# Designing a minibinder for a PadR-family regulator

How can a small protein grip a helical surface where leucine, isoleucine and methionine lie among charged, mostly acidic side chains? Covering nonpolar groups is favorable, but polar neighbors stripped of water need new partners. The target posing this problem is a bacterial DNA-binding transcriptional regulator of the PadR family.

Target sequence: MVARRVLKYAILGLLRKDDKSGYDMTSDFKQAIGQFWSAKHSQIYTELKKLLEEELISSYIELSGEKLEKKMYTLTEKGKEDLHTWLLTQDDHLETEKDVFALRLYFLKDIPSADLLALFENQLNLRTDKLNMLQEQFAYYFGEENPAEDLDADELGHYFVLTKALSREENYIHWLMESMDIIRQRQLGE

Starting binder: RRRFPSERFLARLREYAERFQERIARDDSGDDSDVRLAAKIQKLIASYRKIMRRARSDDRDDRRR

Here is the predicted structure of the unmutated complex.
């Protein structure tokens, strides 16, 4: 994954839908793709340069009805084939998920229950905020009137990613509440 | 979405929202963090209640299929 230039394929995937500027791509990374991959503006432009050199994309200048020039990128046929091969790659192992909060919990010793509860409550605050935001995104993109069976291929992919993110945060909050119950029960025995 | 949220999950969210609200009442000079967290949880509960009400209504109003 890290060694395989995942940002490359995120960019190729975005360009499969529409030609885009670097600015458009930065905005798109804040949406659904941000659930799996974050990229700084500079990382995106560095990757675009490599993709141009590899002839997986090409560029052109678009004029916006005024004096503003906008460099646009488009997916080449070579780029389409490369993306297609990657999208169908079957995994032979699972990547390790990283969770700094869980790592901290693994090493905590002799912490008063009140302090431990405060750590969990802060995490609950962050996860609840995230889940509310994801619910708003889901309502915006899919509402109540777009059942999964009526979605086109691009909409279906987004639906899978967003429902996965929703499920992850729901389960995380559930785990937080169960864990806080345990901590509170132990606190009573103190 | 068919499994979450359960009524149990919503009940637990409600309990925690109430705990944070009770802490606010006991601490008049308190930080706004408990107020904001309780509000975020209530917003989440409201969203789920709306989803669950529509799911029940759709099941009973299956006249087209």

Every structure and binding outcome here is computed, and none is measured.

The binder has 65 residues, so all residues numbered above 100 are the target's. Its first helix lays Phe9, Leu13 and Tyr16 along the target's Ile173, Met177 and Met180, while its second sets Leu37 and Leu44 against Leu124 and Leu131. Each variant is compared with the parent sequence, the best design up to that point.

## Arg1Ser, Arg12Ala and Lys43Gln

What is the verdict on Arg1Ser with Arg12Ala and Lys43Gln? Detrimental, by prediction. In the parent sequence, Arg12 and Lys43 form salt bridges with the target's Asp181 and Glu136, while Arg1 has no steady partner. Neutral side chains cannot keep those bridges, but the variant cannot be placed reliably, so the cause is uncertain.

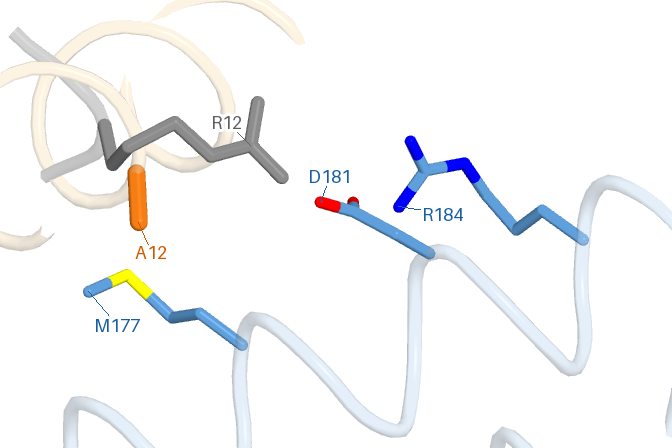
Arg12Ala, overlaid on the earlier pose near Met177, Asp181 and Arg184, with the old side chain gray, the new orange and target residues blue. Throughout, dashed lines are the polar contacts of just the one model drawn; the text follows the consensus of the predictions, so the two can differ.

## Arg1Ser, Tyr16Glu and Phe20Leu

Are these replacements likely to strengthen binding? No, they are predicted to be about neutral. Glu16 trades tyrosine's hydrogen bonds to the target's Asp181 and Arg184 for a salt bridge with Arg184, but approaches acidic Glu121. Leu20 loses phenylalanine's packing against Glu121 and Leu124, and Ser1 grazes Ser167. New contacts elsewhere may offset the losses.

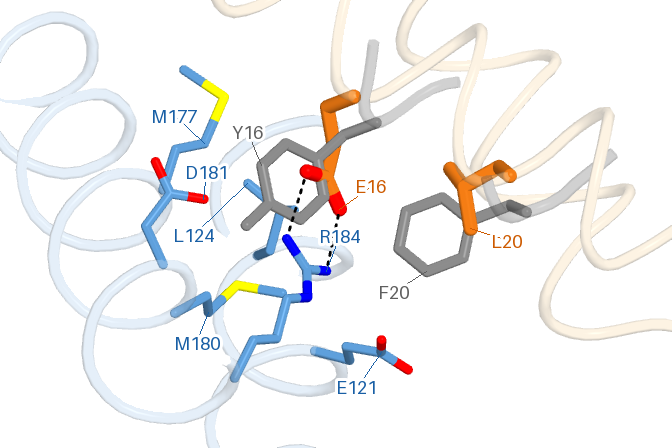
Tyr16Glu and Phe20Leu with target Glu121, Leu124, Asp181 and Arg184.

## Arg12Glu, Arg23Tyr and Ile51Met

Tighter or looser binding after this trio? Far looser, as modelled. Both arginines had acidic target partners, Asp181 and Glu121, whereas Ile51 only brushed Gln135. No dependable pose emerges, though lost salt bridges and repulsion between Glu12 and Asp181 are plausible causes.

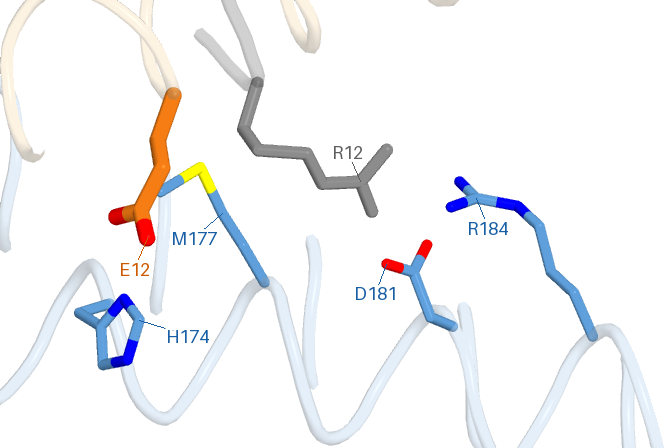
Arg12Glu with target Met177, Asp181 and Arg184.

## Arg19Tyr

What is the verdict on Arg19Tyr? Beneficial, the prediction says. Arg19 holds a positive charge near the target's Arg184, whereas tyrosine rests against that residue. This lone replacement probably helps by exchanging repulsion for packing, since aromatic rings pair well with arginine's flat end. Tyr19 joins the parent sequence.

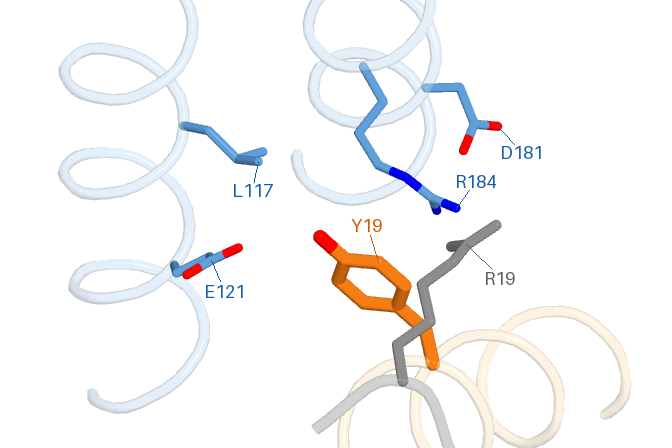
Arg19Tyr with target Glu121, Asp181 and Arg184.

## Arg36His, Lys40Gly and Asp58Arg

Is this set likely to strengthen binding? Yes, a gain is predicted, and all three carry forward. His36 hydrogen-bonds to the target's Asp129, where Arg36 had no steady contact. Gly40 gives up lysine's contacts with Asn125, Thr128 and Asp129 but keeps a backbone hydrogen bond to Asn132. Position 58, formerly free, now skims Glu144 and Glu145. Histidine may suit Asp129 better than lysine does, though no replacement is isolated.

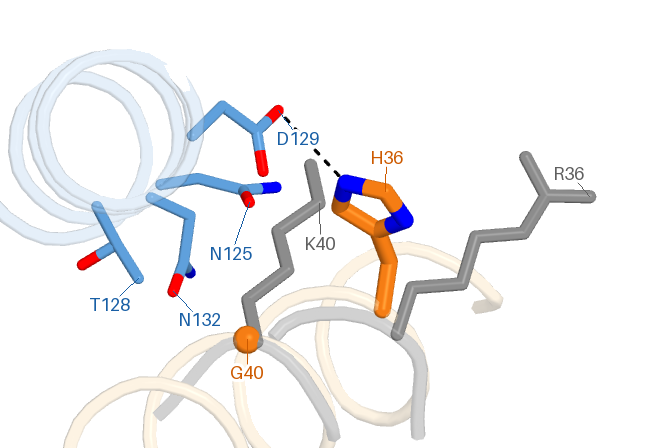
Lys40Gly and Arg36His with target Asn125, Thr128, Asp129 and Asn132.

## Tyr16Glu, Lys43Gln and Ser47Thr

Tighter or looser after these three? Neither, really, in the prediction. Glu16 pairs with the target's Arg184 but loses tyrosine's packing on Met180 and sits near like-charged Asp181. Gln43 turns a salt bridge with Glu136 into a hydrogen bond, and Thr47 reaches Gln135, which serine did not. Gains and losses may cancel.

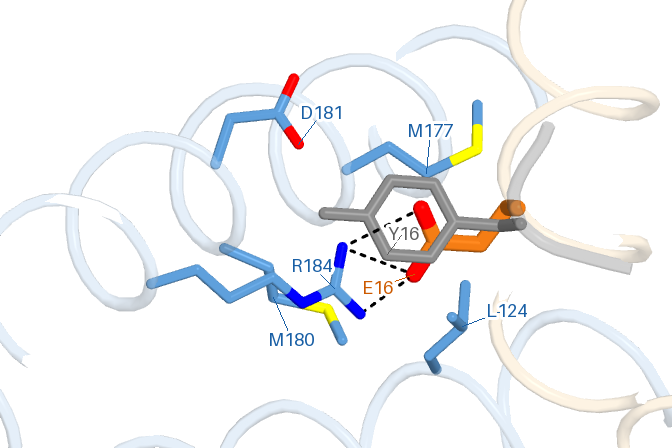
Tyr16Glu with target Met177, Met180, Asp181 and Arg184.

## Arg1Ser, Arg12Ala and Ser47Thr

What is the verdict on this combination? Beneficial, as computed, and it becomes the parent sequence. Ser1 loses arginine's hydrogen bond to the target's Glu144 backbone and just reaches Tyr159. Ala12 stays against Met177 without the salt bridge to Asp181. Thr47 adds packing on Gln135, perhaps through its extra methyl group, but the contacts do not clearly explain the gain.

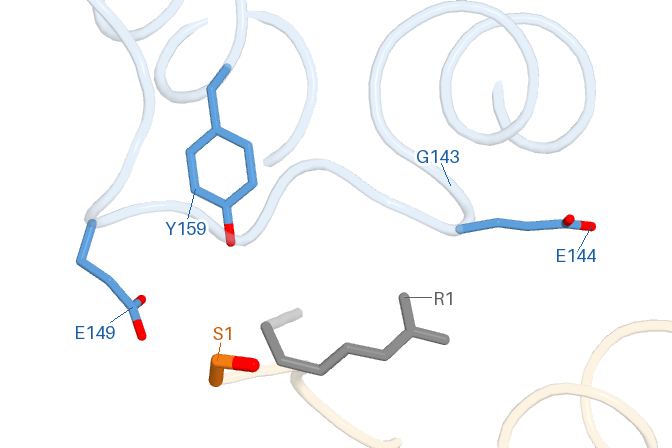
Arg1Ser with target Glu144 and Tyr159.

## Phe9His, Phe20His and Arg58Ile

Are these likely to strengthen binding? No, they are predicted to weaken it greatly. Phe9 had covered the target's Glu170, Ile173 and His174, Phe20 had covered Glu121 and Leu124, and Arg58 had hardly met Glu144. The new pose is unreliable, but smaller, more polar histidine may cover these surfaces poorly.

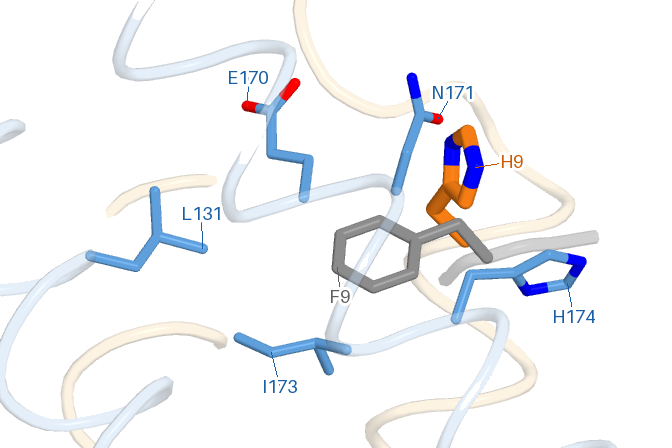
Phe9His with target Glu170, Ile173 and His174.

## Phe9Thr, Lys43Ser and Thr47Gln

Tighter or looser with these replacements? Much looser is the expectation. They remove the Phe9 ring, the lysine paired with the target's Glu136, and the threonine against Gln135. Threonine at position 9 may be too short to fill the ring's place, although there is no trustworthy pose to check.

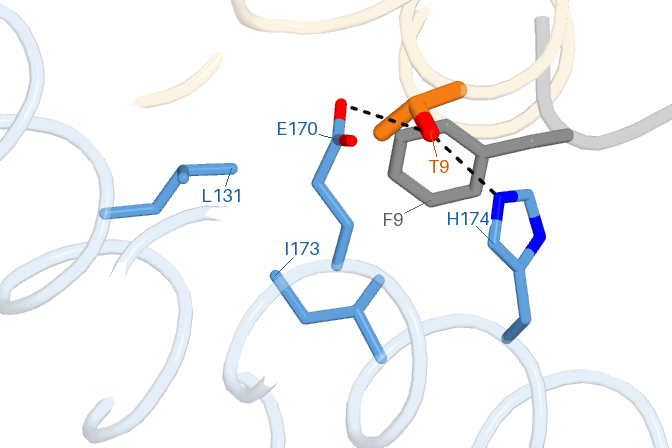
Phe9Thr with target Leu131, Glu170, Ile173 and His174.

## Phe9Tyr, Phe20Arg and Tyr48Arg

What is the verdict here? Strongly detrimental, by prediction. Tyr9 meets the target's Met177 instead of Ile173. Arg20 and Arg48 form salt bridges with Glu121 and Glu170, at the cost of ring packing and Tyr48's hydrogen bonds to Gln135 and Glu170. The binder's Tyr16 also changes partners. Charge pairing apparently cannot make up for the lost fit.

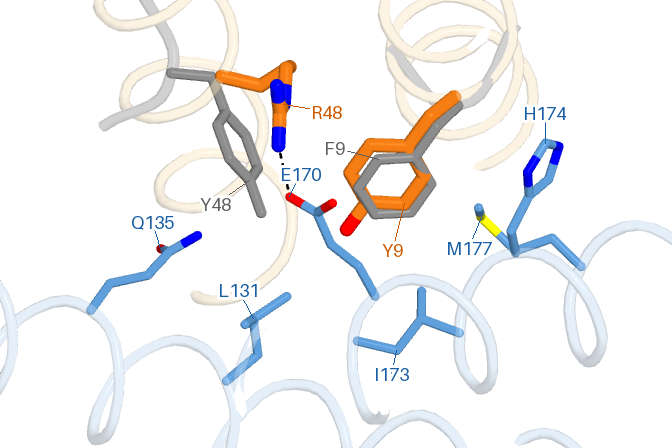
Phe9Tyr and Tyr48Arg with target Gln135, Glu170, Ile173 and Met177.

## Arg2Met, Ala12Ile and Phe20His

Is this variant likely to bind more strongly? No, weaker binding is predicted. Ile12 adds the target's His174 to alanine's contact with Met177, but Met2 loses arginine's packing on Phe138, and His20 leaves Leu124 and only grazes Glu121. The losses seem to outweigh the gain.

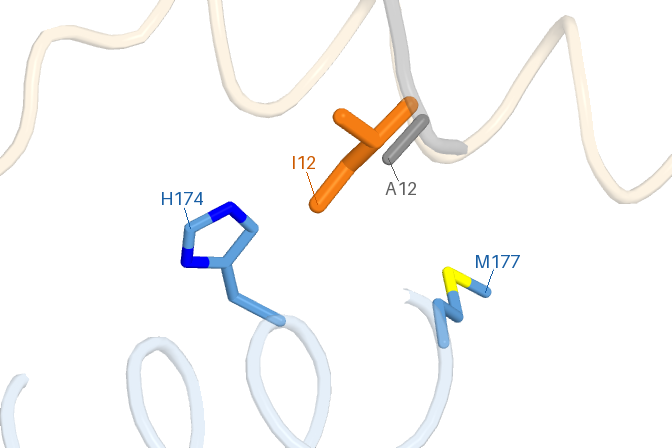
Ala12Ile with target His174 and Met177.

## Phe20His, Gly40His and Leu44Tyr

Tighter or looser after this set? Far looser, as computed. In the parent sequence, Gly40 and Leu44 lie against the target helix around Asn132, and Phe20 covers Leu124. Bulkier residues at 40 and 44 may hold the helices apart, a tentative reading because no reliable pose results.

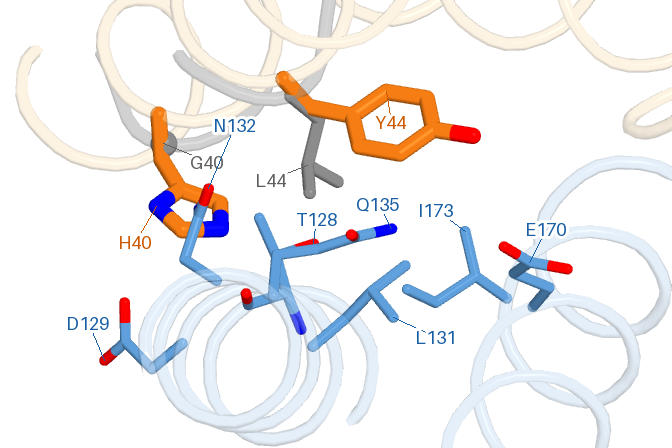
Leu44Tyr and Gly40His, overlaid on the earlier pose, with target Thr128, Leu131 and Asn132.

## Arg8Phe, Tyr16His and Tyr48Arg

What is the verdict on these three? Highly detrimental, in the model. Position 8 only brushes the target's His174 either way. His16 keeps hydrogen bonds to Asp181 and Arg184 but leaves Met180. Arg48 again swaps tyrosine's packing and hydrogen bonds for a Glu170 salt bridge, making it a recurring suspect.

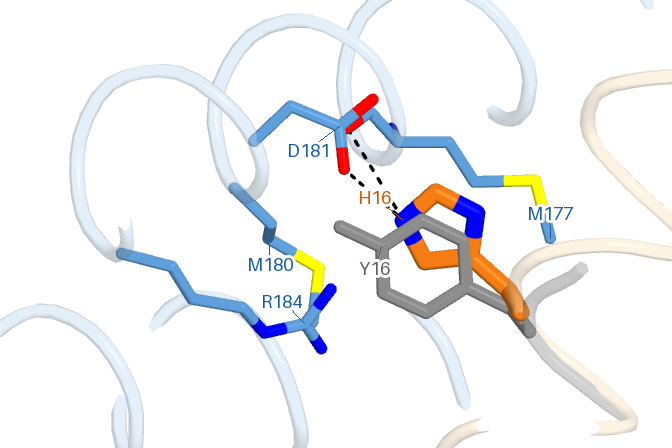
Tyr16His with target Met177, Met180, Asp181 and Arg184.

## Arg54Ile

Is Arg54Ile likely to strengthen binding? No, it is predicted to be roughly neutral and is not kept. Isoleucine leans on the target's loop residue Glu144, where arginine made a salt bridge. That bridge may be worth little, as is common where water competes.

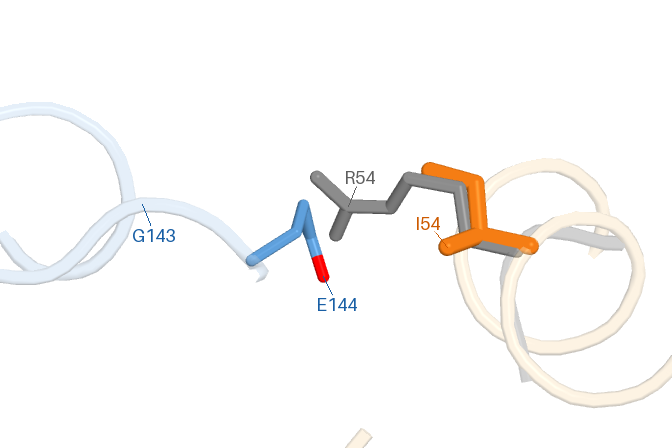
Arg54Ile with target Gly143 and Glu144.

## Arg3His, Ala12Gly and Gly40Thr

Tighter or looser with this trio? Looser, by prediction. His3 loses arginine's salt bridge with the target's Glu170, and Gly12 retains little of alanine's contact with Met177. Thr40 keeps the backbone bond to Asn132 and adds a hydrogen bond to Thr128, seemingly too little compensation. Glycine may also destabilize the first helix.

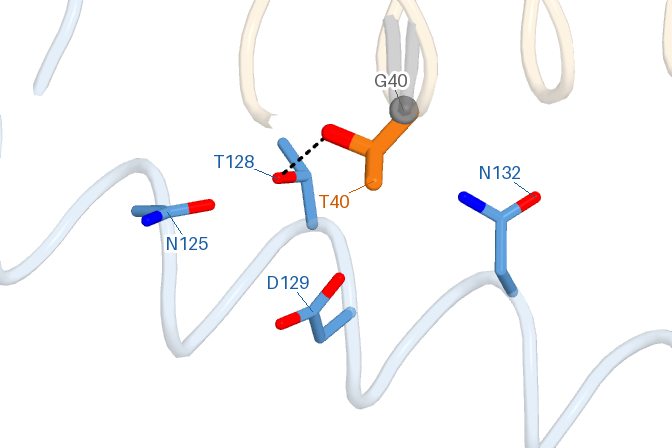
Gly40Thr with target Thr128 and Asn132.

## Arg3His, Phe9Trp and Arg23Tyr

What is the verdict on this variant? Very detrimental, as modelled. His3 and Tyr23 forfeit salt bridges with the target's Glu170 and Glu121. Trp9 hydrogen-bonds to the Glu170 backbone but loses phenylalanine's contact with Ile173, so the larger ring may fit less well.

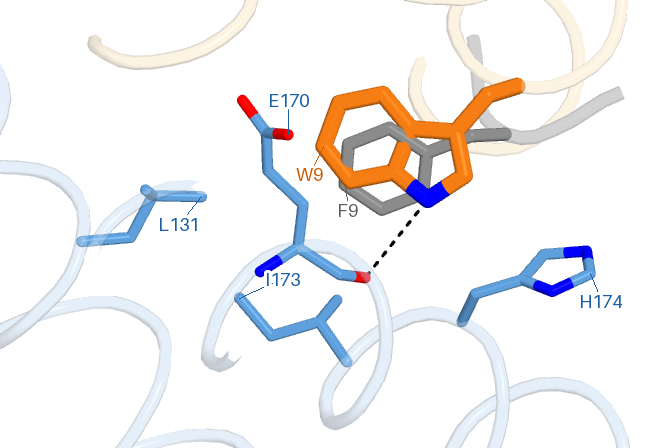
Phe9Trp with target Glu170, Ile173 and His174.

## Tyr19Trp, Arg23Met and Tyr48Gln

Are these replacements likely to strengthen binding? No, much weaker binding is expected. Trp19 preserves packing against the target's Arg184, but Met23 loses the Glu121 salt bridge, and Gln48 keeps none of tyrosine's contacts with Gln135 and Glu170. Those two losses are the likelier causes.

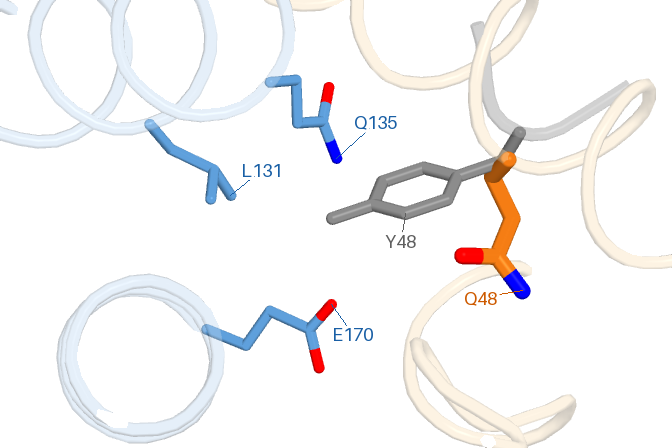
Tyr48Gln with target Leu131, Gln135 and Glu170.

## What this target wants from a binder

The best design carries Arg1Ser, Arg12Ala, Arg19Tyr, Arg36His, Lys40Gly, Ser47Thr and Asp58Arg. It is predicted to bind far better than the starting design, with a confidently modelled interface.

Final sequence: SRRFPSERFLAALREYAEYFQERIARDDSGDDSDVHLAAGIQKLIATYRKIMRRARSRDRDDRRR

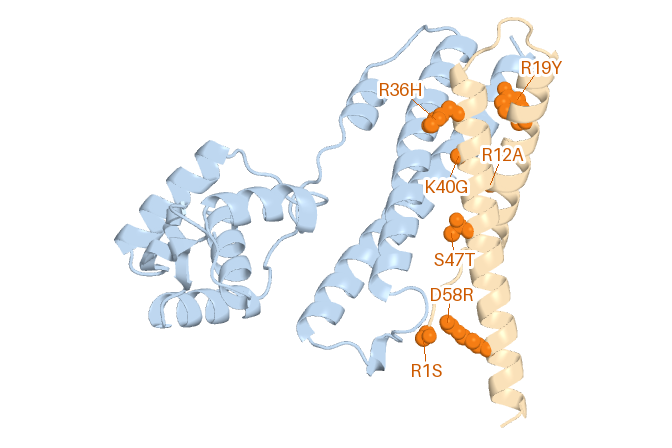
The final complex, with the target pale blue, the binder pale orange and changed side chains as orange spheres.

The predictions favor phenylalanine at binder position 9 against the target's Ile173, tyrosine at 48 bonding to Gln135 and Glu170, and arginine at 23 paired with Glu121. Every variant altering one of these fares far worse, though always alongside other replacements. Leucines 13, 37 and 44 supply further packing.

The clearest gain is tyrosine at 19 beside the target's Arg184. His36 with Gly40, and Ala12 with Thr47, are favored within their sets. Position 54 tolerates isoleucine, and in combinations 16 accepts glutamate and 20 accepts leucine.

The predictions argue against positive charge at 19 and, less directly, against polar residues at 20, added bulk at 40 and 44, and trading Tyr48 for a salt bridge. Despite its acidity, this surface appears to reward well-fitted rings supported by a few well-placed charges.